Student: How does a binder grip a surface of strands where greasy side chains lie among charges and exposed backbone? The target is Arabidopsis thaliana DNA-directed RNA polymerase II subunit 7.

Target sequence: MFFHIVLERNMQLHPRFFGRNLKENLVSKLMKDVEGTCSGRHGFVVAITGIDTIGKGLIRDGTGFVTFPVKYQCVVFRPFKGEILEAVVTLVNKMGFFAEAGPVQIFVSKHLIPDDMEFQAGDMPNYTTSDGSVKIQKECEVRLKIIGTRVDATAIFCVGTIKDDFLGVINDPAAA

Starting 91-residue minibinder: SKAARRIERMQKKLRRDFGKRVRKAIKKFAKPSEDGKDGQTVVVDLPSKEIKKLFKFYRENMRKIDAAAEEAGLPLGKQQKAIDFMDDDYQ

Folding the sequences together gives this model.
């Protein structure tokens, strides 16, 4: 889900960037440093939307750089336990399938796929019901529920389930 | 290496371009939330159709980066990282 949040960061800036363009240079460096990063508490930082405050700069001995405490507003994408997401299947194997929802990677274990679906090997690996009515394969769109999340420095990883009546493959008339 | 730096620049560009598109979509289609104030988190309500467009943009460009990384012998290992996450959940 997308959220607006307020974050704080200590920003280092060389004195040559001081002057009438100080705020612009801090904003530019802030965007370069934090947009597209991940944190466990905040999720994927998508875009900075504003600066709330720029605190007093503190000089770092021996480097010539000055550190500014900055409070800023941003939009984040943060999946949460229980969230329903629509994702696109990227890989299918014997252990389950992988899907993506924007910058988020999702794995659905075989144990979290309905029991009446079996893995089919071959050129296009898939999970298919015994009567052939439903098939999960690469490029399928699925509705899934997030049951766990993990974040590292550059990515968000989730575990999802399709083991419920309202979850699973979505028919997309624009799919071709 | 030169190839690794190029892949990193492509990833940074994608993330920046995604942010620009999200910012535009919020301006056009979301009700602007109250400014997030100390400790406040406010939901951004975007239409599902617009979210799908944003995710399609990200997916298509990420595939180009994945292909470039694989061709350069530097696969990103996204599936293995997701598998490793599941193993940690049993510990």
């Amino acid at each position: 889900m997308f959220f607006h949040i307020v974050l704080e960061r200590n920003m280092q800036l060389h004195p040559r960037f001081f002057g009438r363009n100080l705020k612009e240079n801090l904003v530019s460096k802030l965007m370069k440093d934090v947009e597209g990063t991940c944190s466990g508490r905040h999720g994927f930082v998508v875009a900075i939307t504003g600066i709330d405050t720029i605190g007093k700069g503190l000089i770092r001995d021996g480097t010539g750089f000055v550190t500014f405490p900055v409070k800023y507003q941003c939009v984040v994408f943060r999946p949460f336990k229980g969230e329903i997401l629509e994702a696109v299947v990227t890989l299918v194997n014997k252990m389950g399938f992988f899907a993506e929802a924007g910058p988020v990677q999702i794995f659905v274990s075989k144990h979290l796929i309905p029991d009446d679906m079996e893995f089919q090997a071959g050129d296009m690996p898939n999970y298919t019901t015994s009567d052939g009515s439903v098939k999960i394969q690469k490029e399928c769109e699925v509705r899934l529920k997030i049951i766990g999340t993990r974040v590292d420095a550059t990515a968000i990883f989730c575990v999802g389930t399709i083991k419920d009546d309202f979850l699973g493959v979505i028919n997309d008339p624009a799919a071709a | 290496s030169k190839a690794a730096r190029r892949i990193e620049r492509m990833q940074k560009k994608l993330r920046r371009d995604f942010g620009k598109r999200v910012r535009k979509a919020i301006k056009k289609f979301a009700k602007p939330s109250e400014d997030g104030k100390d400790g406040q988190t406010v939901v951004v309500d975007l239409p599902s159709k617009e979210i799908k467009k944003l995710f399609k943009f990200y997916r298509e460009n990420m595939r180009k980066i994945d292909a470039a990384a694989e061709e350069a012998g530097l696969p990103l290992g996204k599936q293995q990282k997701a598998i490793d996450f599941m193993d940690d959940d049993y510990q």

Tutor: It must cover the nonpolar patches while satisfying the polar groups, here using three helices and a loop. All structures and binding outcomes are computed predictions, not measurements. Each candidate is compared with the parent, the best design so far.

Student: Binder Q40 grazes target H4, I5 and V6, while K52 salt-bridges target E86 and E141. Is Q40E/K52R likely to make the binder stickier?

Tutor: No, likely unchanged, so the parent stays. E40 remains peripheral. R52 keeps target E86 and trades E141 for a hydrogen bond to A176's backbone, perhaps an even exchange.

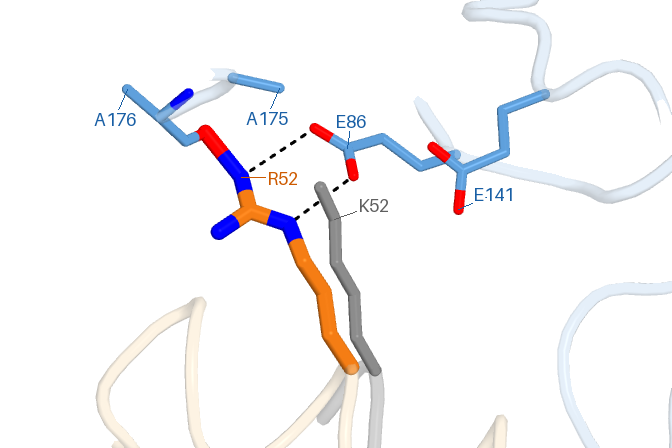
K52R near target E86, E141 and A176, with the old side chain gray, the new orange and target residues blue. Only one of the repeated predictions is pictured each time, with dashes for its possible hydrogen bonds; a bond that most other predictions lack is treated as absent in the text.

Student: Binder K78 pairs with target E100, and K81 lies against target F157. Your call on K78T/K81M: keep, cut or indifferent?

Tutor: Indifferent; predicted binding is flat. T78 only skims the target and M81 has no lasting contact, suggesting neither lysine is essential.

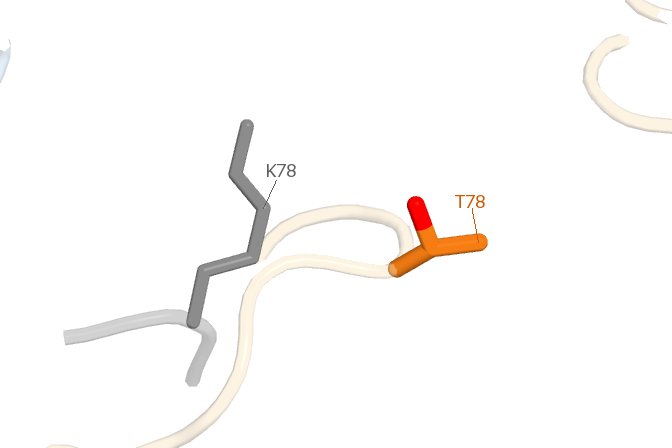
K78T, with the old binder overlaid on the new pose and no target residue near enough to draw.

Student: Binder D88 salt-bridges target R150. Is the D88Y variant a stronger binder?

Tutor: No, it is predicted to bind about as well. Tyrosine merely brushes R150, so that bridge may contribute little.

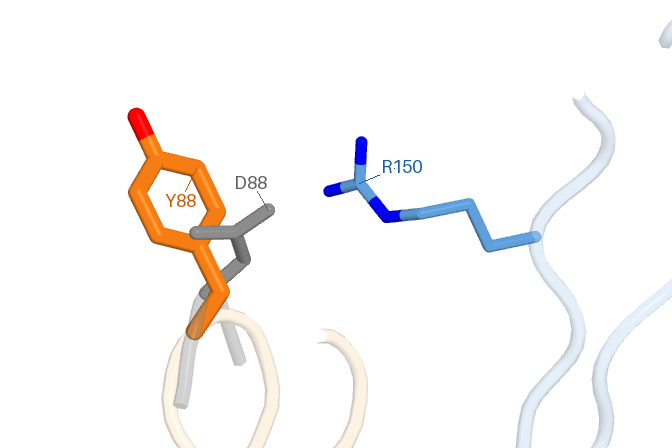
D88Y beside target R150.

Student: Binder V43 touches target M1 and F3, and R63 pairs with target E139. Does V43E/R63E weaken or strengthen binding?

Tutor: Neither; modelled binding is steady. E43 keeps both contacts. E63 now faces the like-charged E139, a repulsion that water may soften.

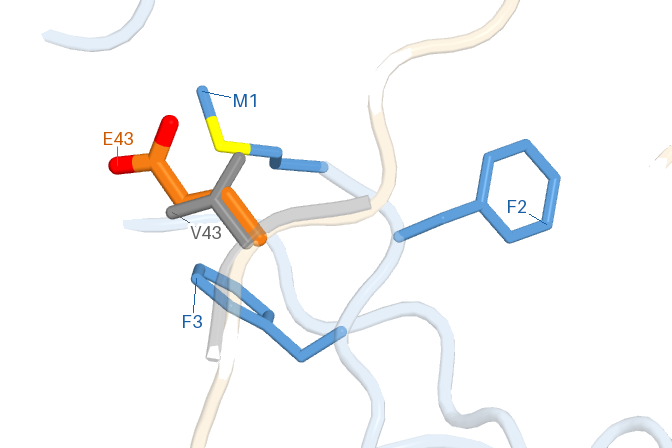
V43E beside target M1, F2 and F3.

Student: Binder loop residue G36 hardly reaches target V6, D52 and Q73. Is G36A likely to make it stickier?

Tutor: Yes, likely slightly stickier, and this becomes the parent. A36 rests against target I5, and its backbone hydrogen-bonds to target Q73. The methyl may add packing while restraining the loop.

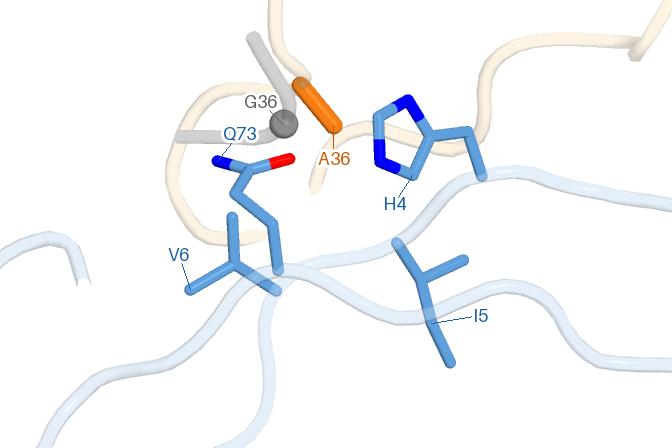
G36A among target H4, I5, V6 and Q73.

Student: In the binder's third helix, I83 contacts target F98, and M86 contacts target F107 and V159. Keep, cut or indifferent on I83L/M86Y?

Tutor: Keep; predicted binding improves, giving a new parent. L83 reaches target M95, F98 and F107. Y86 retains methionine's partners and hydrogen-bonds to target S109. Fuller nonpolar coverage and a satisfied hydroxyl plausibly help, though neither change can be credited alone.

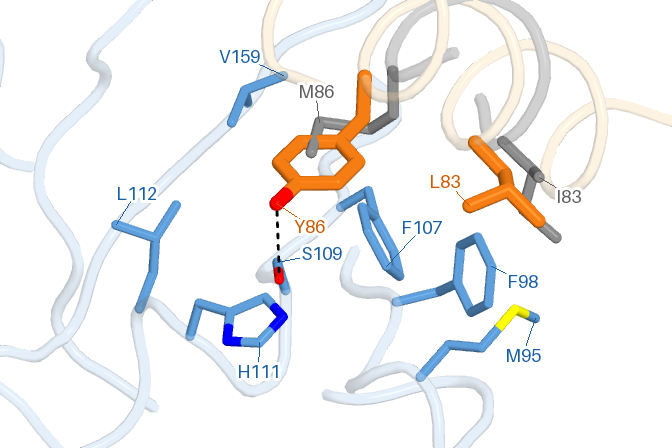
I83L/M86Y with target M95, F98, F107, S109 and V159.

Student: Binder G19 skims target V46 and A47, while K78 meets target E100 and Q105. Is G19A/K78R a stronger binder?

Tutor: Yes, slightly stronger in the prediction, so both carry forward. A19 nestles against target A47, and R78 keeps the E100 salt bridge. Alanine may fill space and steady the first helix, but its effect is not isolated.

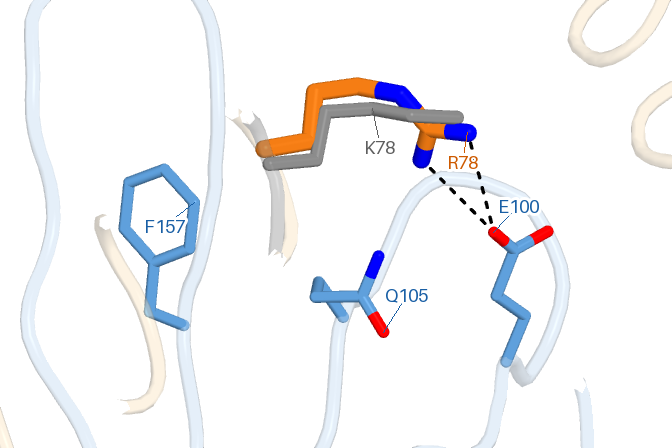
K78R near target E100, Q105 and F157.

Student: Binder R23 salt-bridges target E35, touches A47 and hydrogen-bonds to I48's backbone. Binder V42 pairs backbones with target H4. Does R23K/V42A weaken or strengthen binding?

Tutor: It weakens predicted binding, so the parent stays. Both hydrogen bonds survive, but K23 loses target E35. That lost bridge could be responsible, as could alanine's lower preference for an extended backbone.

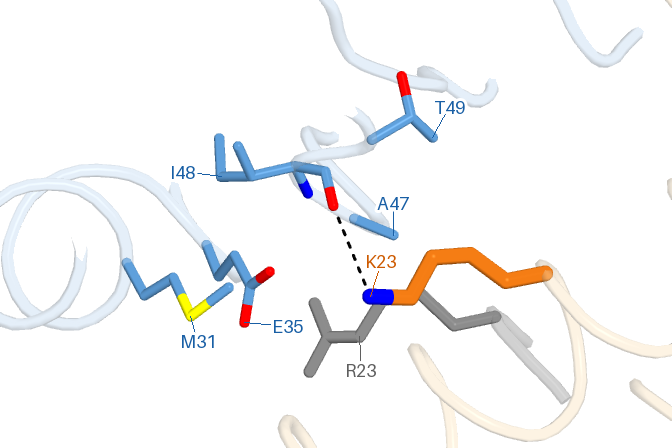
R23K among target M31, E35, A47, I48 and T49.

Student: Binder D35 touches target Q73, near the like-charged target D52. Is D35I likely to make it stickier?

Tutor: No, likely unchanged. I35 moves against target H4, but binder D38 now approaches target D52, perhaps just relocating the repulsion.

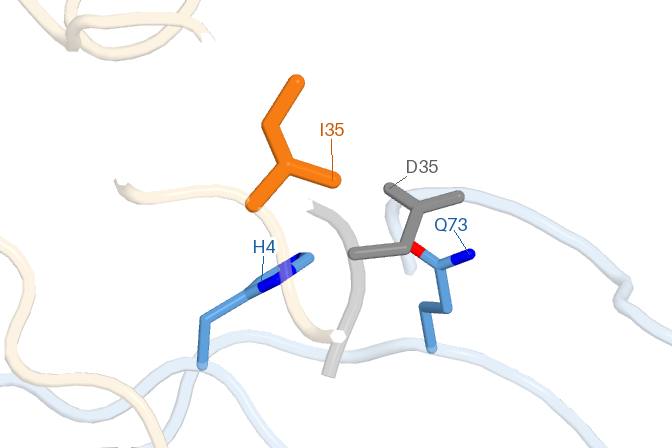
D35I with target H4 and Q73.

Student: Binder R63 salt-bridges target E139. What is your call on R63K?

Tutor: Indifferent; computed binding is flat. Lysine makes the same bridge, and the earlier charge reversal suggests this position is permissive anyway.

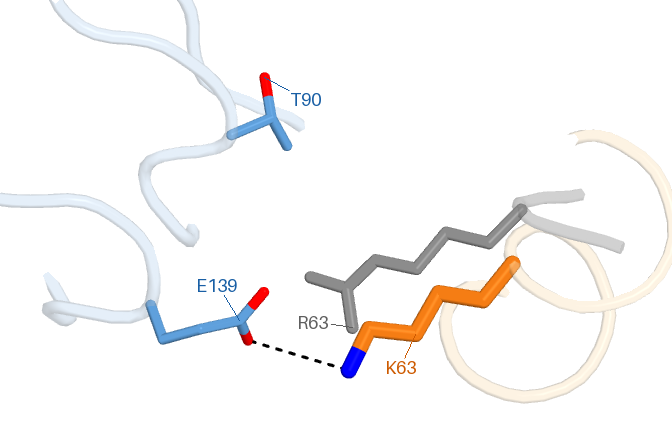
R63K near target T90 and E139.

Student: Binder I26 leans on target V75. Is I26F a stronger binder?

Tutor: No, it is expected to bind about as well. The ring additionally reaches target H4 and T49; the contacts do not explain why nothing is gained.

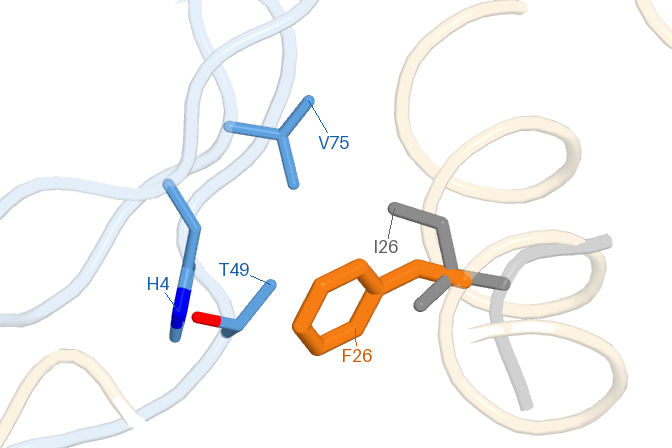
I26F with target H4, T49 and V75.

Student: Binder V22 touches target V46, and D35 still sits by target Q73 and D52. Does V22L/D35I weaken or strengthen binding?

Tutor: Neither; the prediction holds steady. L22 adds target F2 and V75, while I35 touches Q73. Binder A36 loses its hydrogen bond and D38 again nears target D52, possibly offsetting the added packing.

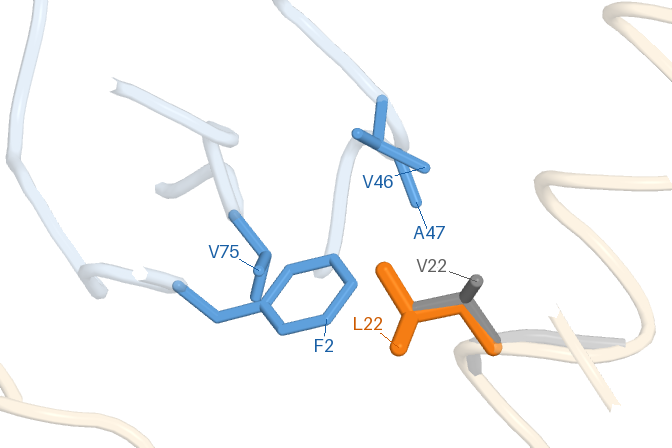
V22L among target F2, V46, A47 and V75.

Student: Binder I26 contacts target V75, D35 contacts target Q73, and V43 contacts target M1 and F3. Is I26F/D35I/V43E likely to be stickier?

Tutor: Yes, likely a little stickier, making it the parent. F26 spans target H4, T49 and V75, I35 also meets H4, and E43 retains M1. None helped in earlier candidates, so joint packing around H4 may matter, though the credit cannot be divided.

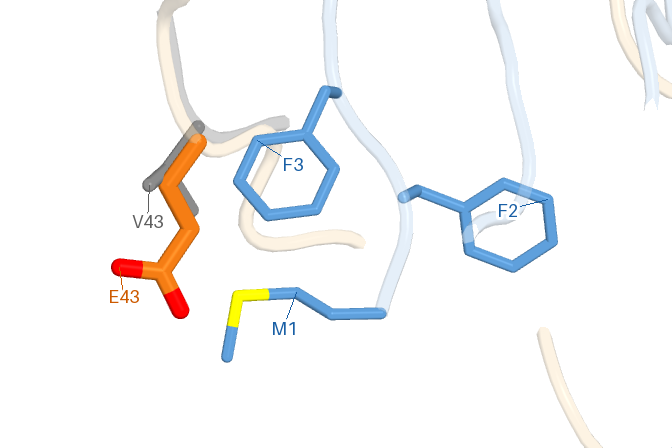
V43E alongside target M1, F2 and F3.

Student: Binder V22 now touches target V46, A47 and V75. K52 bridges target E86 and E141, and R63 bridges target E139. Keep, cut or indifferent on V22F/K52R/R63E?

Tutor: Indifferent; predicted binding is level. F22 adds target F2, R52 keeps only the E86 bridge, and E63 pairs with target K138. Gains and losses may cancel.

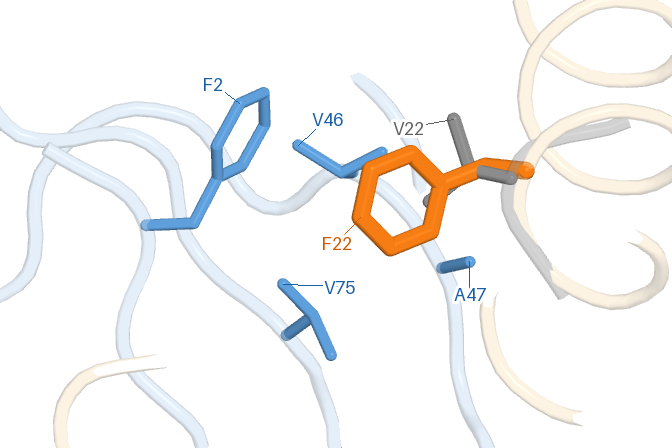
V22F among target F2, V46, A47 and V75.

Student: Binder Q40 grazes target H4 through V6, and R59 rests on target V88. Is Q40M/R59E a stronger binder?

Tutor: No, its modelled binding is similar. M40 stays peripheral. E59 hydrogen-bonds to target G102's backbone but approaches the target's negative E100, perhaps erasing any benefit.

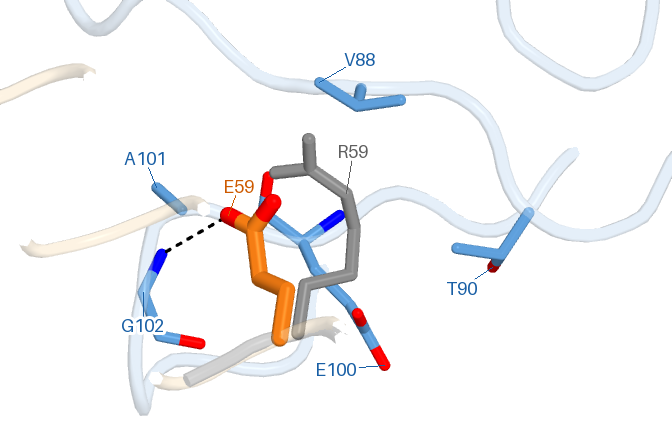
R59E near target V88, E100 and G102.

Student: Binder V44 pairs backbones with target F2 and touches F2 through H4. Binder Y58 covers target G102 and P103. Does V44W/Y58Q weaken or strengthen binding?

Tutor: Neither; expected binding is steady. W44 contacts target F2 and V75, while Q58 retains only G102. The backbone pairing persists, which may explain the tolerance.

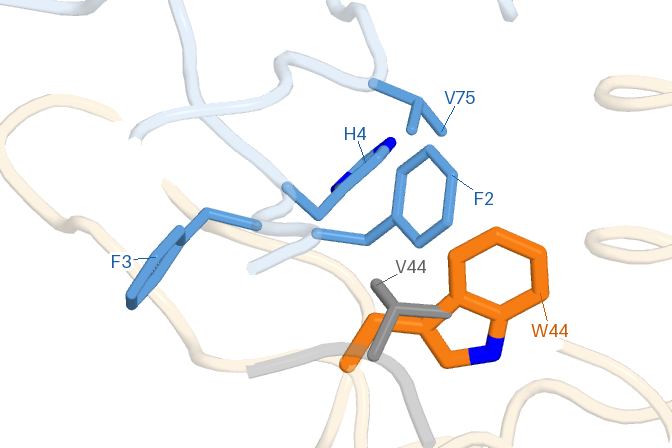
V44W with target F2, F3, H4 and V75.

Student: Binder F55 sits among target F2, F77, A101 and G102. Binder Y86 engages target F107, S109 and V159. Is F55Y/Y86N likely to be stickier?

Tutor: No, likely less sticky, so it is dropped. Y55 loses F77, and N86 loses all those partners, only brushing target R150. Asparagine probably leaves the patch uncovered, though a hydroxyl in the greasy surroundings of position 55 could also cost.

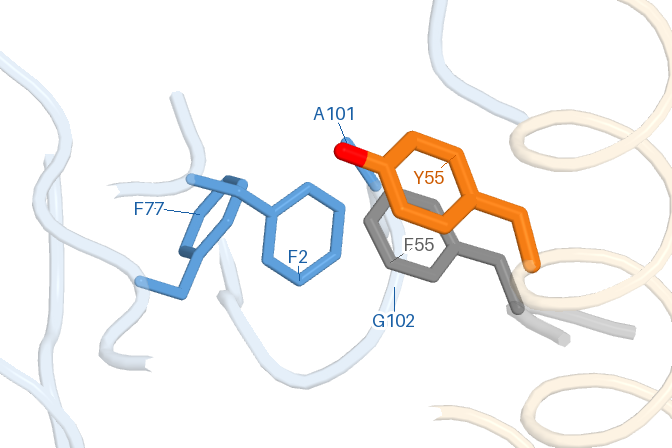
F55Y among target F2, F77, A101 and G102.

Student: Which design ranks best overall?

Tutor: The one carrying G19A/I26F/D35I/G36A/V43E/K78R/I83L/M86Y. Its predicted binding is far better than the start's, with a confidently modelled interface.

Its sequence: SKAARRIERMQKKLRRDFAKRVRKAFKKFAKPSEIAKDGQTVEVDLPSKEIKKLFKFYRENMRKIDAAAEEAGLPLGRQQKALDFYDDDYQ

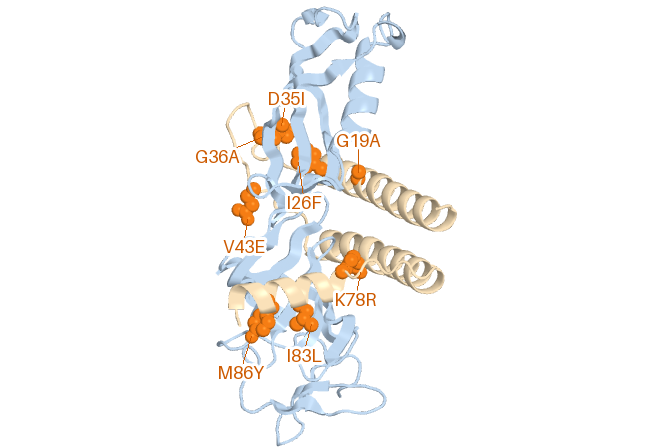
The whole final complex, target pale blue and binder pale orange, with side chains differing from the start as orange spheres.

Student: So what does this target want from a binder?

Tutor: The predictions favor nonpolar coverage with well-placed polar partners. Binder L83 and Y86 together suit the patch around target F98 and F107, with the hydroxyl reaching S109. Binder F55 and F85 supply broad aromatic contacts, though neither is tested alone. The binder's loop pairs backbones through positions 42 and 44, and alanine is modestly favored over glycine at 36 and, alongside R78, at 19. Binder F26 and I35, flanking target H4, help slightly in combination with E43.

Extra bulk at binder 22 or 44 brings no predicted gain in these candidates, and charge looks negotiable at 63, 78 and 88. The combinations to avoid are shortening binder R23 and V42, which forfeits the bridge to target E35, and making binder 55 more polar while removing the ring at 86.